Editing a minibinder against a lysozyme inhibitor from Pseudomonas chlororaphis

The starting design was a 70-residue minibinder, modelled against a lysozyme inhibitor from Pseudomonas chlororaphis. Every structure and outcome described here was computed, and none was measured in a laboratory.

Target sequence: MRKHSSVLLAGLALSLMASAASAEQYLPDVVSKAPYKTAYAQMLAFPSWVSKAEGTATPVEKVSAGGSHFTVGHMCKPHDCADNQLIVVFSADGKQSWGLLATRSADAKVFNKQILGNPDAVVAALLSKSFAEQNPEK

Starting binder sequence: MLTKIELKSAKGDSFTIKMNEDGEPNIYWNLKVTEKQREKILKIMEKFGGFPKEYVKAVELALEIIKVLD

The binder laid its third strand beside a strand of the target. Binder P25 and I27 made backbone hydrogen bonds to target N112 and Q114, while Y28, W29 and N30 rested against target I115, L116 and N118, respectively.

The following loop and the binder's first helix covered a neighbouring patch. Binder L31, V33 and R38 gathered around target L44, with V33 also making a backbone hydrogen bond to target Q42, and R38 one to target A41. Binder M45 and E46 lay against target F46. Beyond the helix, binder F51 reached target L101 and Q114. Each step below was made on the working design, meaning the best so far, and compared with it.

1. The first step was N26->I/W29->Y/F51->P. In the binder's third strand, N26 had only brushed target N112, K113 and Q114, and W29 had rested on L116, while the loop residue F51 had met L101 and Q114. The variant ranked lower, and the starting design was retained. No reliable pose emerged to show new contacts. A smaller ring at 29 and the loss of the aromatic ring at 51 may have reduced nonpolar packing, but the edits could not be judged separately.

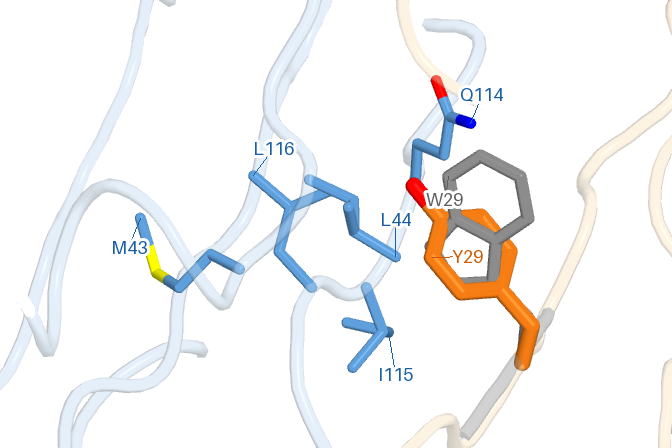
Binder edit W29->Y is shown with the old side chain in gray, the new one in orange, and target M43, L44, Q114, I115 and L116 in blue. Dashes in these pictures mark polar contacts in a single prediction; the text counts only contacts that most of the models share.

2. Next came W29->F/L42->K/E46->K. Binder W29 had touched target L116, E46 had touched F46, and L42 had grazed L44, A45, F46 and S51. The result was a poorer predicted binder and was dropped. Its placement on the target was uncertain. The lysines brought positive charge close to a largely nonpolar patch, a plausible cost, although the smaller ring at 29 could also have been responsible.

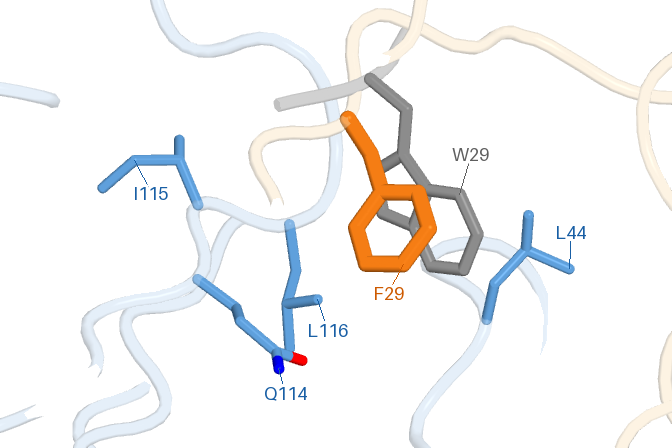
Binder edit W29->F is shown beside target L44, Q114, I115 and L116.

3. The step I27->M/L42->F exchanged hydrophobic residues for others of their class. Binder I27 had made a backbone hydrogen bond to target Q114, and L42 had sat at the fringe of target L44, A45, F46 and S51. Predicted binding was essentially unchanged, and the starting design stayed. The variant could not be positioned with confidence, so no contacts explained this tolerance.

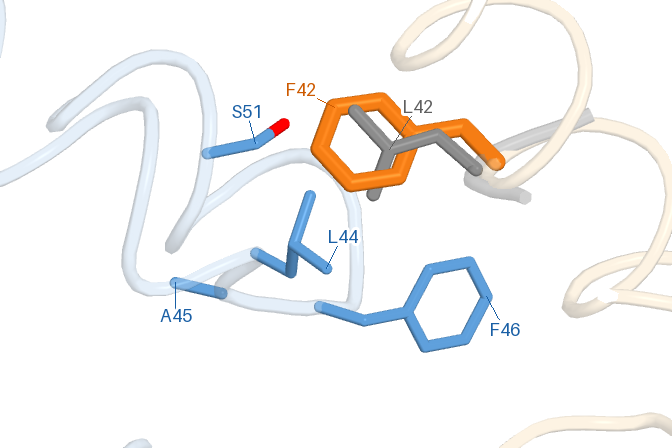
Binder edit L42->F is shown near target L44, A45, F46 and S51.

4. In N30->L/R38->H/E46->P, the replaced binder residues had contacted target N118, A41 with L44, and F46, respectively. The combination was predicted to weaken binding and was discarded. Without a dependable pose, the cause could only be inferred. Histidine lacks the reach of arginine, leucine has no side-chain hydrogen bonding, and proline tends to disrupt a helix.

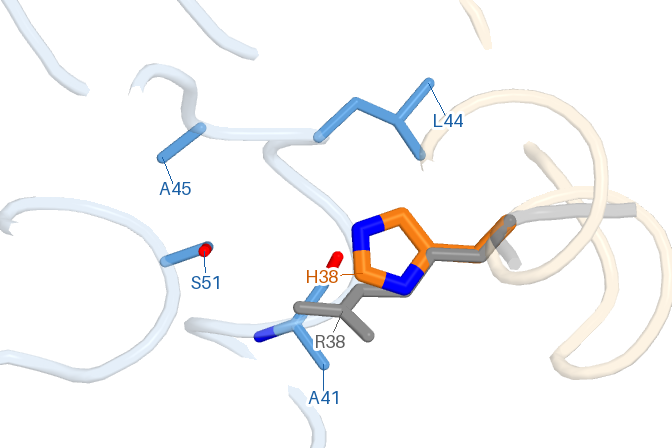
Binder edit R38->H is shown with target A41, L44, A45 and S51, with the variant laid onto the earlier design's pose.

5. Both edits of P25->L/I27->T fell in the third strand, where the old residues had made backbone hydrogen bonds to target N112 and Q114. This variant ranked far higher and became the working design. L25 kept the bond to N112, packed against that residue and paired its backbone with that of target K113. T27 paired likewise with target K113 and I115, and W29 with I115. Binder E24 gained a salt bridge to target K113, while F51 lost touch with L101. Proline has no backbone NH to donate and fits poorly in a regular strand, so its removal may have allowed fuller pairing. Threonine also suits strands, and neither edit was tested alone.

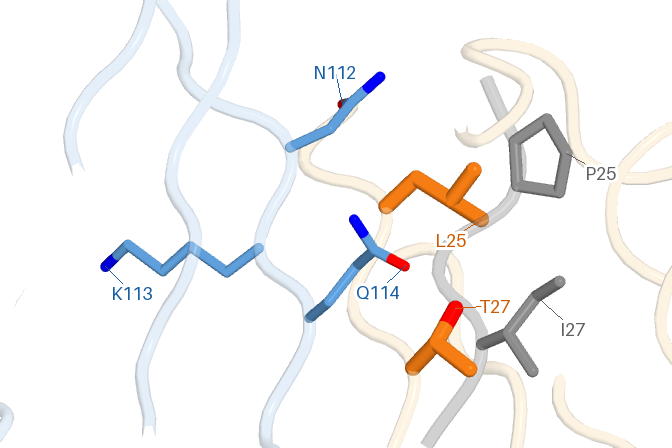
Binder edits P25->L/I27->T are shown along target N112, K113 and Q114.

6. The single edit F51->K replaced a binder loop residue whose ring had lain against target Q114. It was expected to reduce affinity sharply and was not kept. No trustworthy pose was found. A flexible, charged side chain was probably a poor substitute for a flat nonpolar surface at this site.

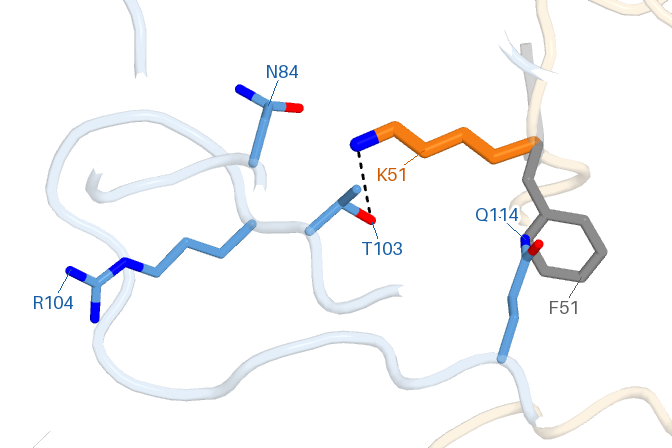
Binder edit F51->K is shown among target N84, T103, R104 and Q114.

7. The step G23->L/E24->T/N30->M altered both ends of the third strand. Binder G23 had skimmed target V110 and N112, E24 had touched V110 and formed the salt bridge with K113, and N30 had packed against and hydrogen-bonded to N118. A much poorer predicted binder resulted, leaving the working design in place. Its contacts could not be assigned reliably. Lost polar interactions at either end, or crowding where glycine had been, might have accounted for the drop.

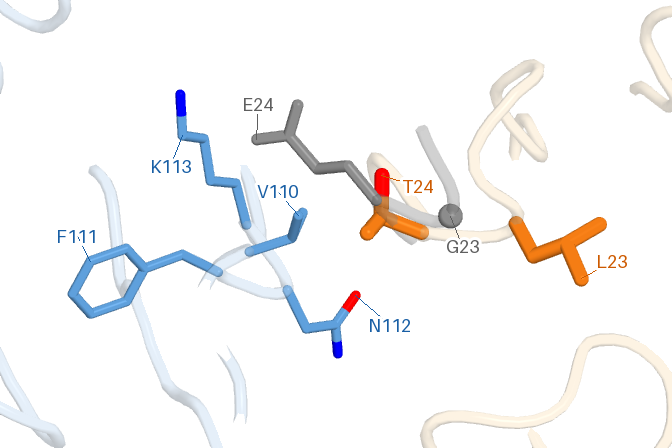
Binder edits G23->L/E24->T are shown beside target V110, F111, N112 and K113.

8. R38->M was made alone in the binder's first helix, where arginine had leaned on target A41 and L44. The variant ranked far lower and was set aside. It had no well-defined position on the target. Methionine can mimic the nonpolar stem of arginine, so the result suggested that the charged tip or the extra length mattered as well.

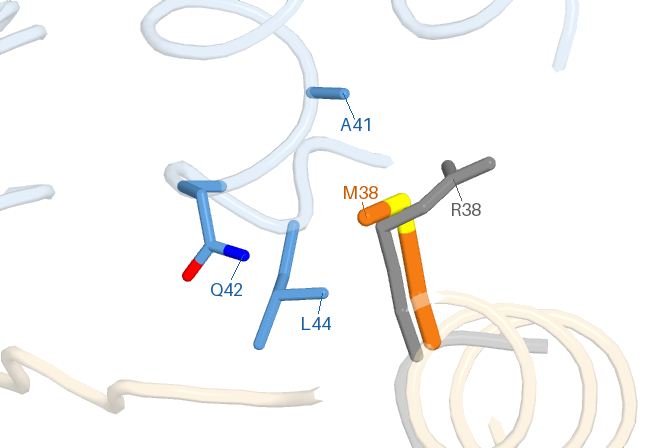
Binder edit R38->M is shown with target A41, Q42 and L44.

9. With F51->S, a small polar residue took the place of the binder ring that had covered target Q114. Binding was predicted to weaken greatly, and phenylalanine stayed. The serine did form a hydrogen bond to Q114, but this apparently could not repay the lost packing. Together with the lysine variant, it pointed to a need for nonpolar bulk at 51, even though the partner on the target was a polar residue.

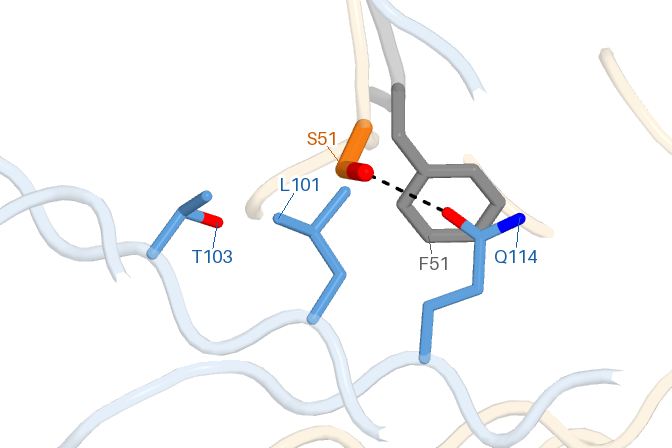
Binder edit F51->S is shown near target L101, T103 and Q114.

10. V33->A trimmed a binder loop residue that had touched target L44 and made a backbone hydrogen bond to Q42. The edit was expected to enhance affinity, and it joined L25 and T27 in the working design. Alanine made no lasting contact with the target, but binder R38 now reached target Q42. The smaller residue may have let the loop and helix settle more comfortably, though the contacts alone did not account for the gain.

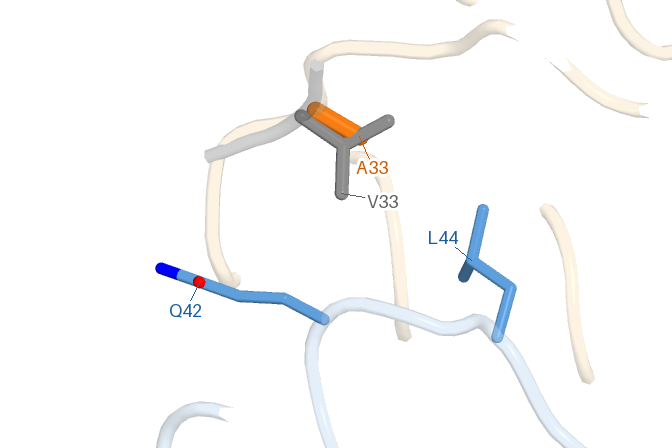
Binder edit V33->A is shown beside target Q42 and L44.

11. The step E24->D/N26->Q/W29->I lay wholly within the third strand. Binder E24 had held the salt bridge to target K113, and N26 had lightly touched K113 and I115. W29 had rested on L116, hydrogen-bonded to Q114 and paired with the backbone of I115 and N118. The variant was a far poorer predicted binder and was rejected. D24 touched target V110 and formed no salt bridge, Q26 remained peripheral, and I29 packed against Q114 and L116 but kept backbone pairing only with I115. Binder L25 also lost its bond to target N112, R38 its contact with Q42, and I41 its contact with L44. Removing the large indole may have loosened both strand and helix, although its share was not isolated.

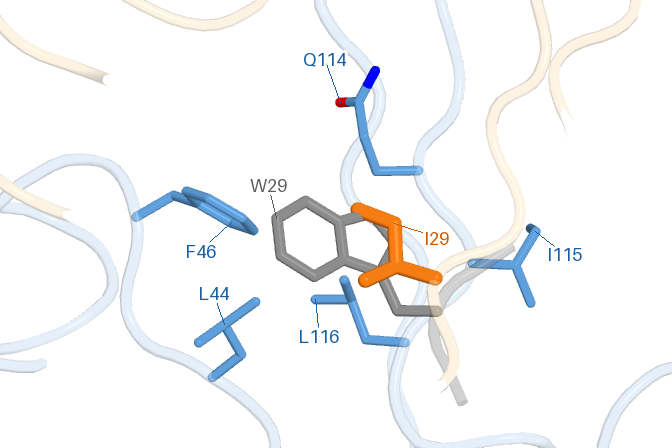
Binder edit W29->I is shown with target L44, F46, Q114, I115 and L116.

12. L42->I/G50->A/K53->L changed the first helix and the loop after it. Binder L42 had pressed on target F46, G50 had just reached it, and K53 had hydrogen-bonded to S105. This combination ranked much lower and was not carried forward. I42 still met F46, A50 had no persistent contact, and L53 made a backbone hydrogen bond to target N112. Binder W29 and I41 gained contact with F46 as E46 lost it, and F51 reached target T103. These shifts gave no clear explanation. The loop may have depended on glycine's flexibility or lysine's polar end.

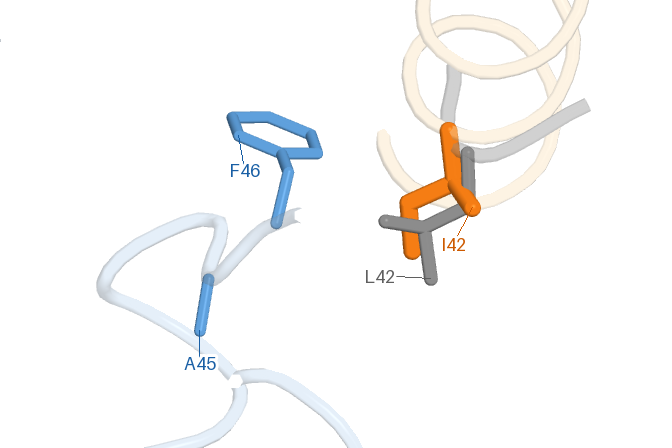
Binder edit L42->I is shown next to target A45 and F46.

13. N30->T exchanged one small polar residue for another where the binder had packed against and hydrogen-bonded to target N118. A large loss of affinity was predicted, so asparagine was retained. The modelled pose was too uncertain to interpret. Threonine is shorter and branched, and it probably could not reproduce the geometry with which the amide met N118.

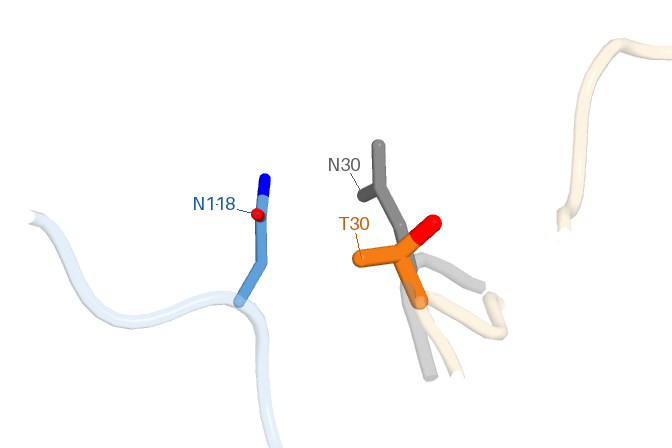
Binder edit N30->T is shown beside target N118.

14. In E6->T/E24->S/G49->V, only binder E24 had been in steady contact with the target, through packing and the salt bridge at K113. The step was predicted to strengthen binding, and all three edits entered the working design. S24 and binder D22 now lay against target V110, while T6 and V49 made no regular contact. W29 moved a backbone hydrogen bond from target N118 to G117, and packing was lost between L25 and target N112 and between R38 and target Q42. The salt bridge was thus dispensable in this setting. The gain may have come from a resettled strand or from effects within the binder's own fold, and no single edit could be credited.

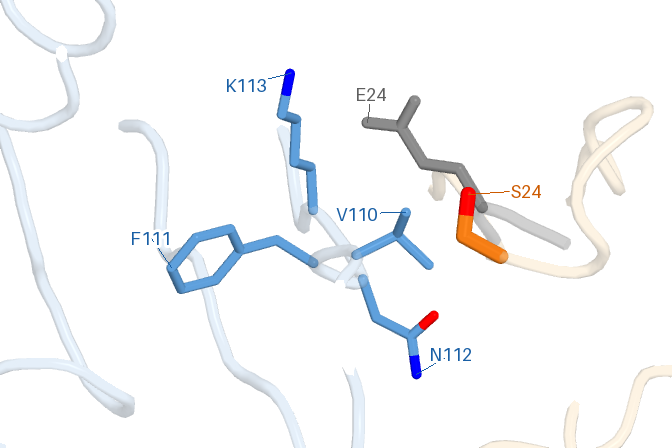
Binder edit E24->S is shown with target V110, F111, N112 and K113.

15. The step W29->L/K40->E/K53->L spanned strand, helix and loop. Binder W29 had contacted target L44, F46, Q114 and L116 while pairing with the backbone of I115 and G117. K53 had rested on target S105, and K40 had no steady partner. The variant ranked lower and was dropped. L29 preserved the backbone pairing and the contacts with F46 and L116, but no longer reached L44 or Q114. E40 stayed clear of the target, L53 touched S105 and N112, and binder L25 and T27 gained packing on N112 and Q114. Leucine probably filled the site less completely than tryptophan, although the other edits may have contributed.

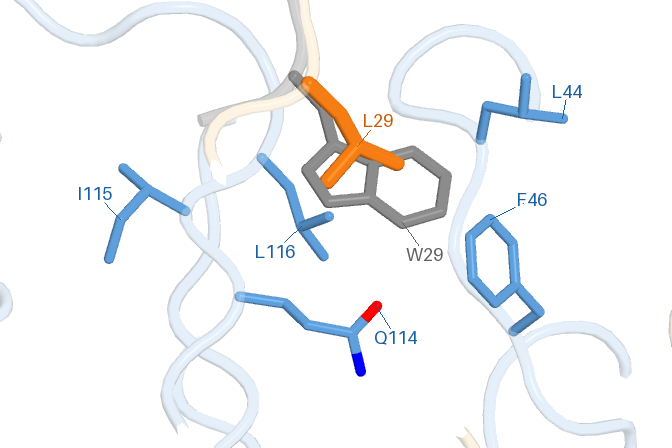
Binder edit W29->L is shown among target L44, F46, Q114, I115 and L116.

16. In I41->V/K53->L/L63->K, binder I41 had touched target L44 and K53 had touched S105, while L63 in the second helix had no stable target contact. The edits were expected to reduce affinity, and the working design stood. V41 met target F46 in place of L44, and binder W29 also lost L44. L53 touched target S105 and N112, while L25 gained packing on N112 and L42 on F46. Poorer coverage of L44 was one possible cause, alongside the loss of lysine at 53 or a disturbance of the fold by the new charge at 63.

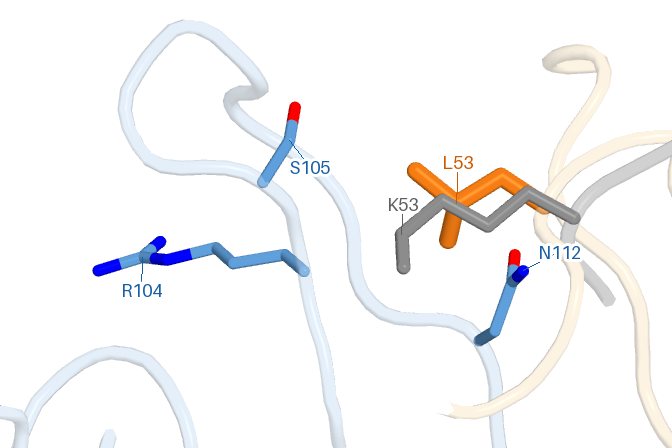
Binder edit K53->L is shown near target R104, S105 and N112.

The best design overall was the one reached in step 14, carrying E6->T/E24->S/P25->L/I27->T/V33->A/G49->V. It ranked far higher than the starting design, and its interface was predicted with confidence.

Final binder sequence: MLTKITLKSAKGDSFTIKMNEDGSLNTYWNLKATEKQREKILKIMEKFVGFPKEYVKAVELALEIIKVLD

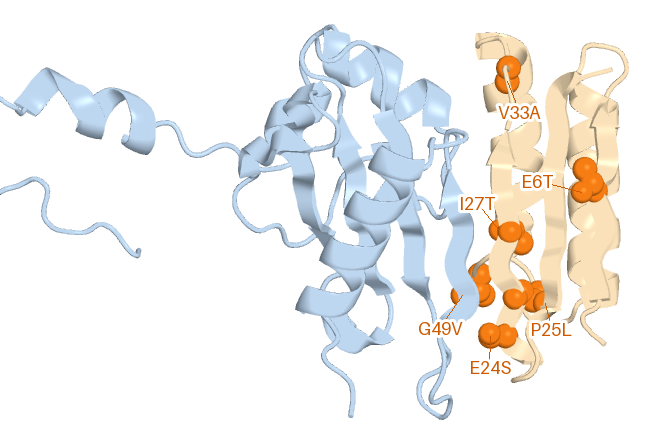
The whole final complex is shown with the target in pale blue, the binder in pale orange, and the side chains that differ from the start as orange spheres.

The predictions favored a binder strand that paired backbone to backbone with target K113, I115 and G117, with strand-compatible residues such as leucine at 25 and threonine at 27. They also favored nonpolar cover for target L44 and F46, supplied by binder W29, L31, I41, M45 and F51. Tryptophan at 29 linked this patch to the target strand. Single edits gave the clearest support to a large nonpolar ring at 51 against target Q114, arginine at 38 over A41 and L44, asparagine at 30 facing N118, and the small alanine at 33. Position 24 did not need a charge.

The changes to avoid were small polar or charged residues at binder position 51 and seemingly conservative replacements of N30 or R38. Smaller residues at 29 and leucine at 53 also appeared only in lower-ranking variants, though always alongside other edits. Overall, the predictions favored regular strand pairing backed by well-fitted packing over any one added side-chain hydrogen bond or salt bridge.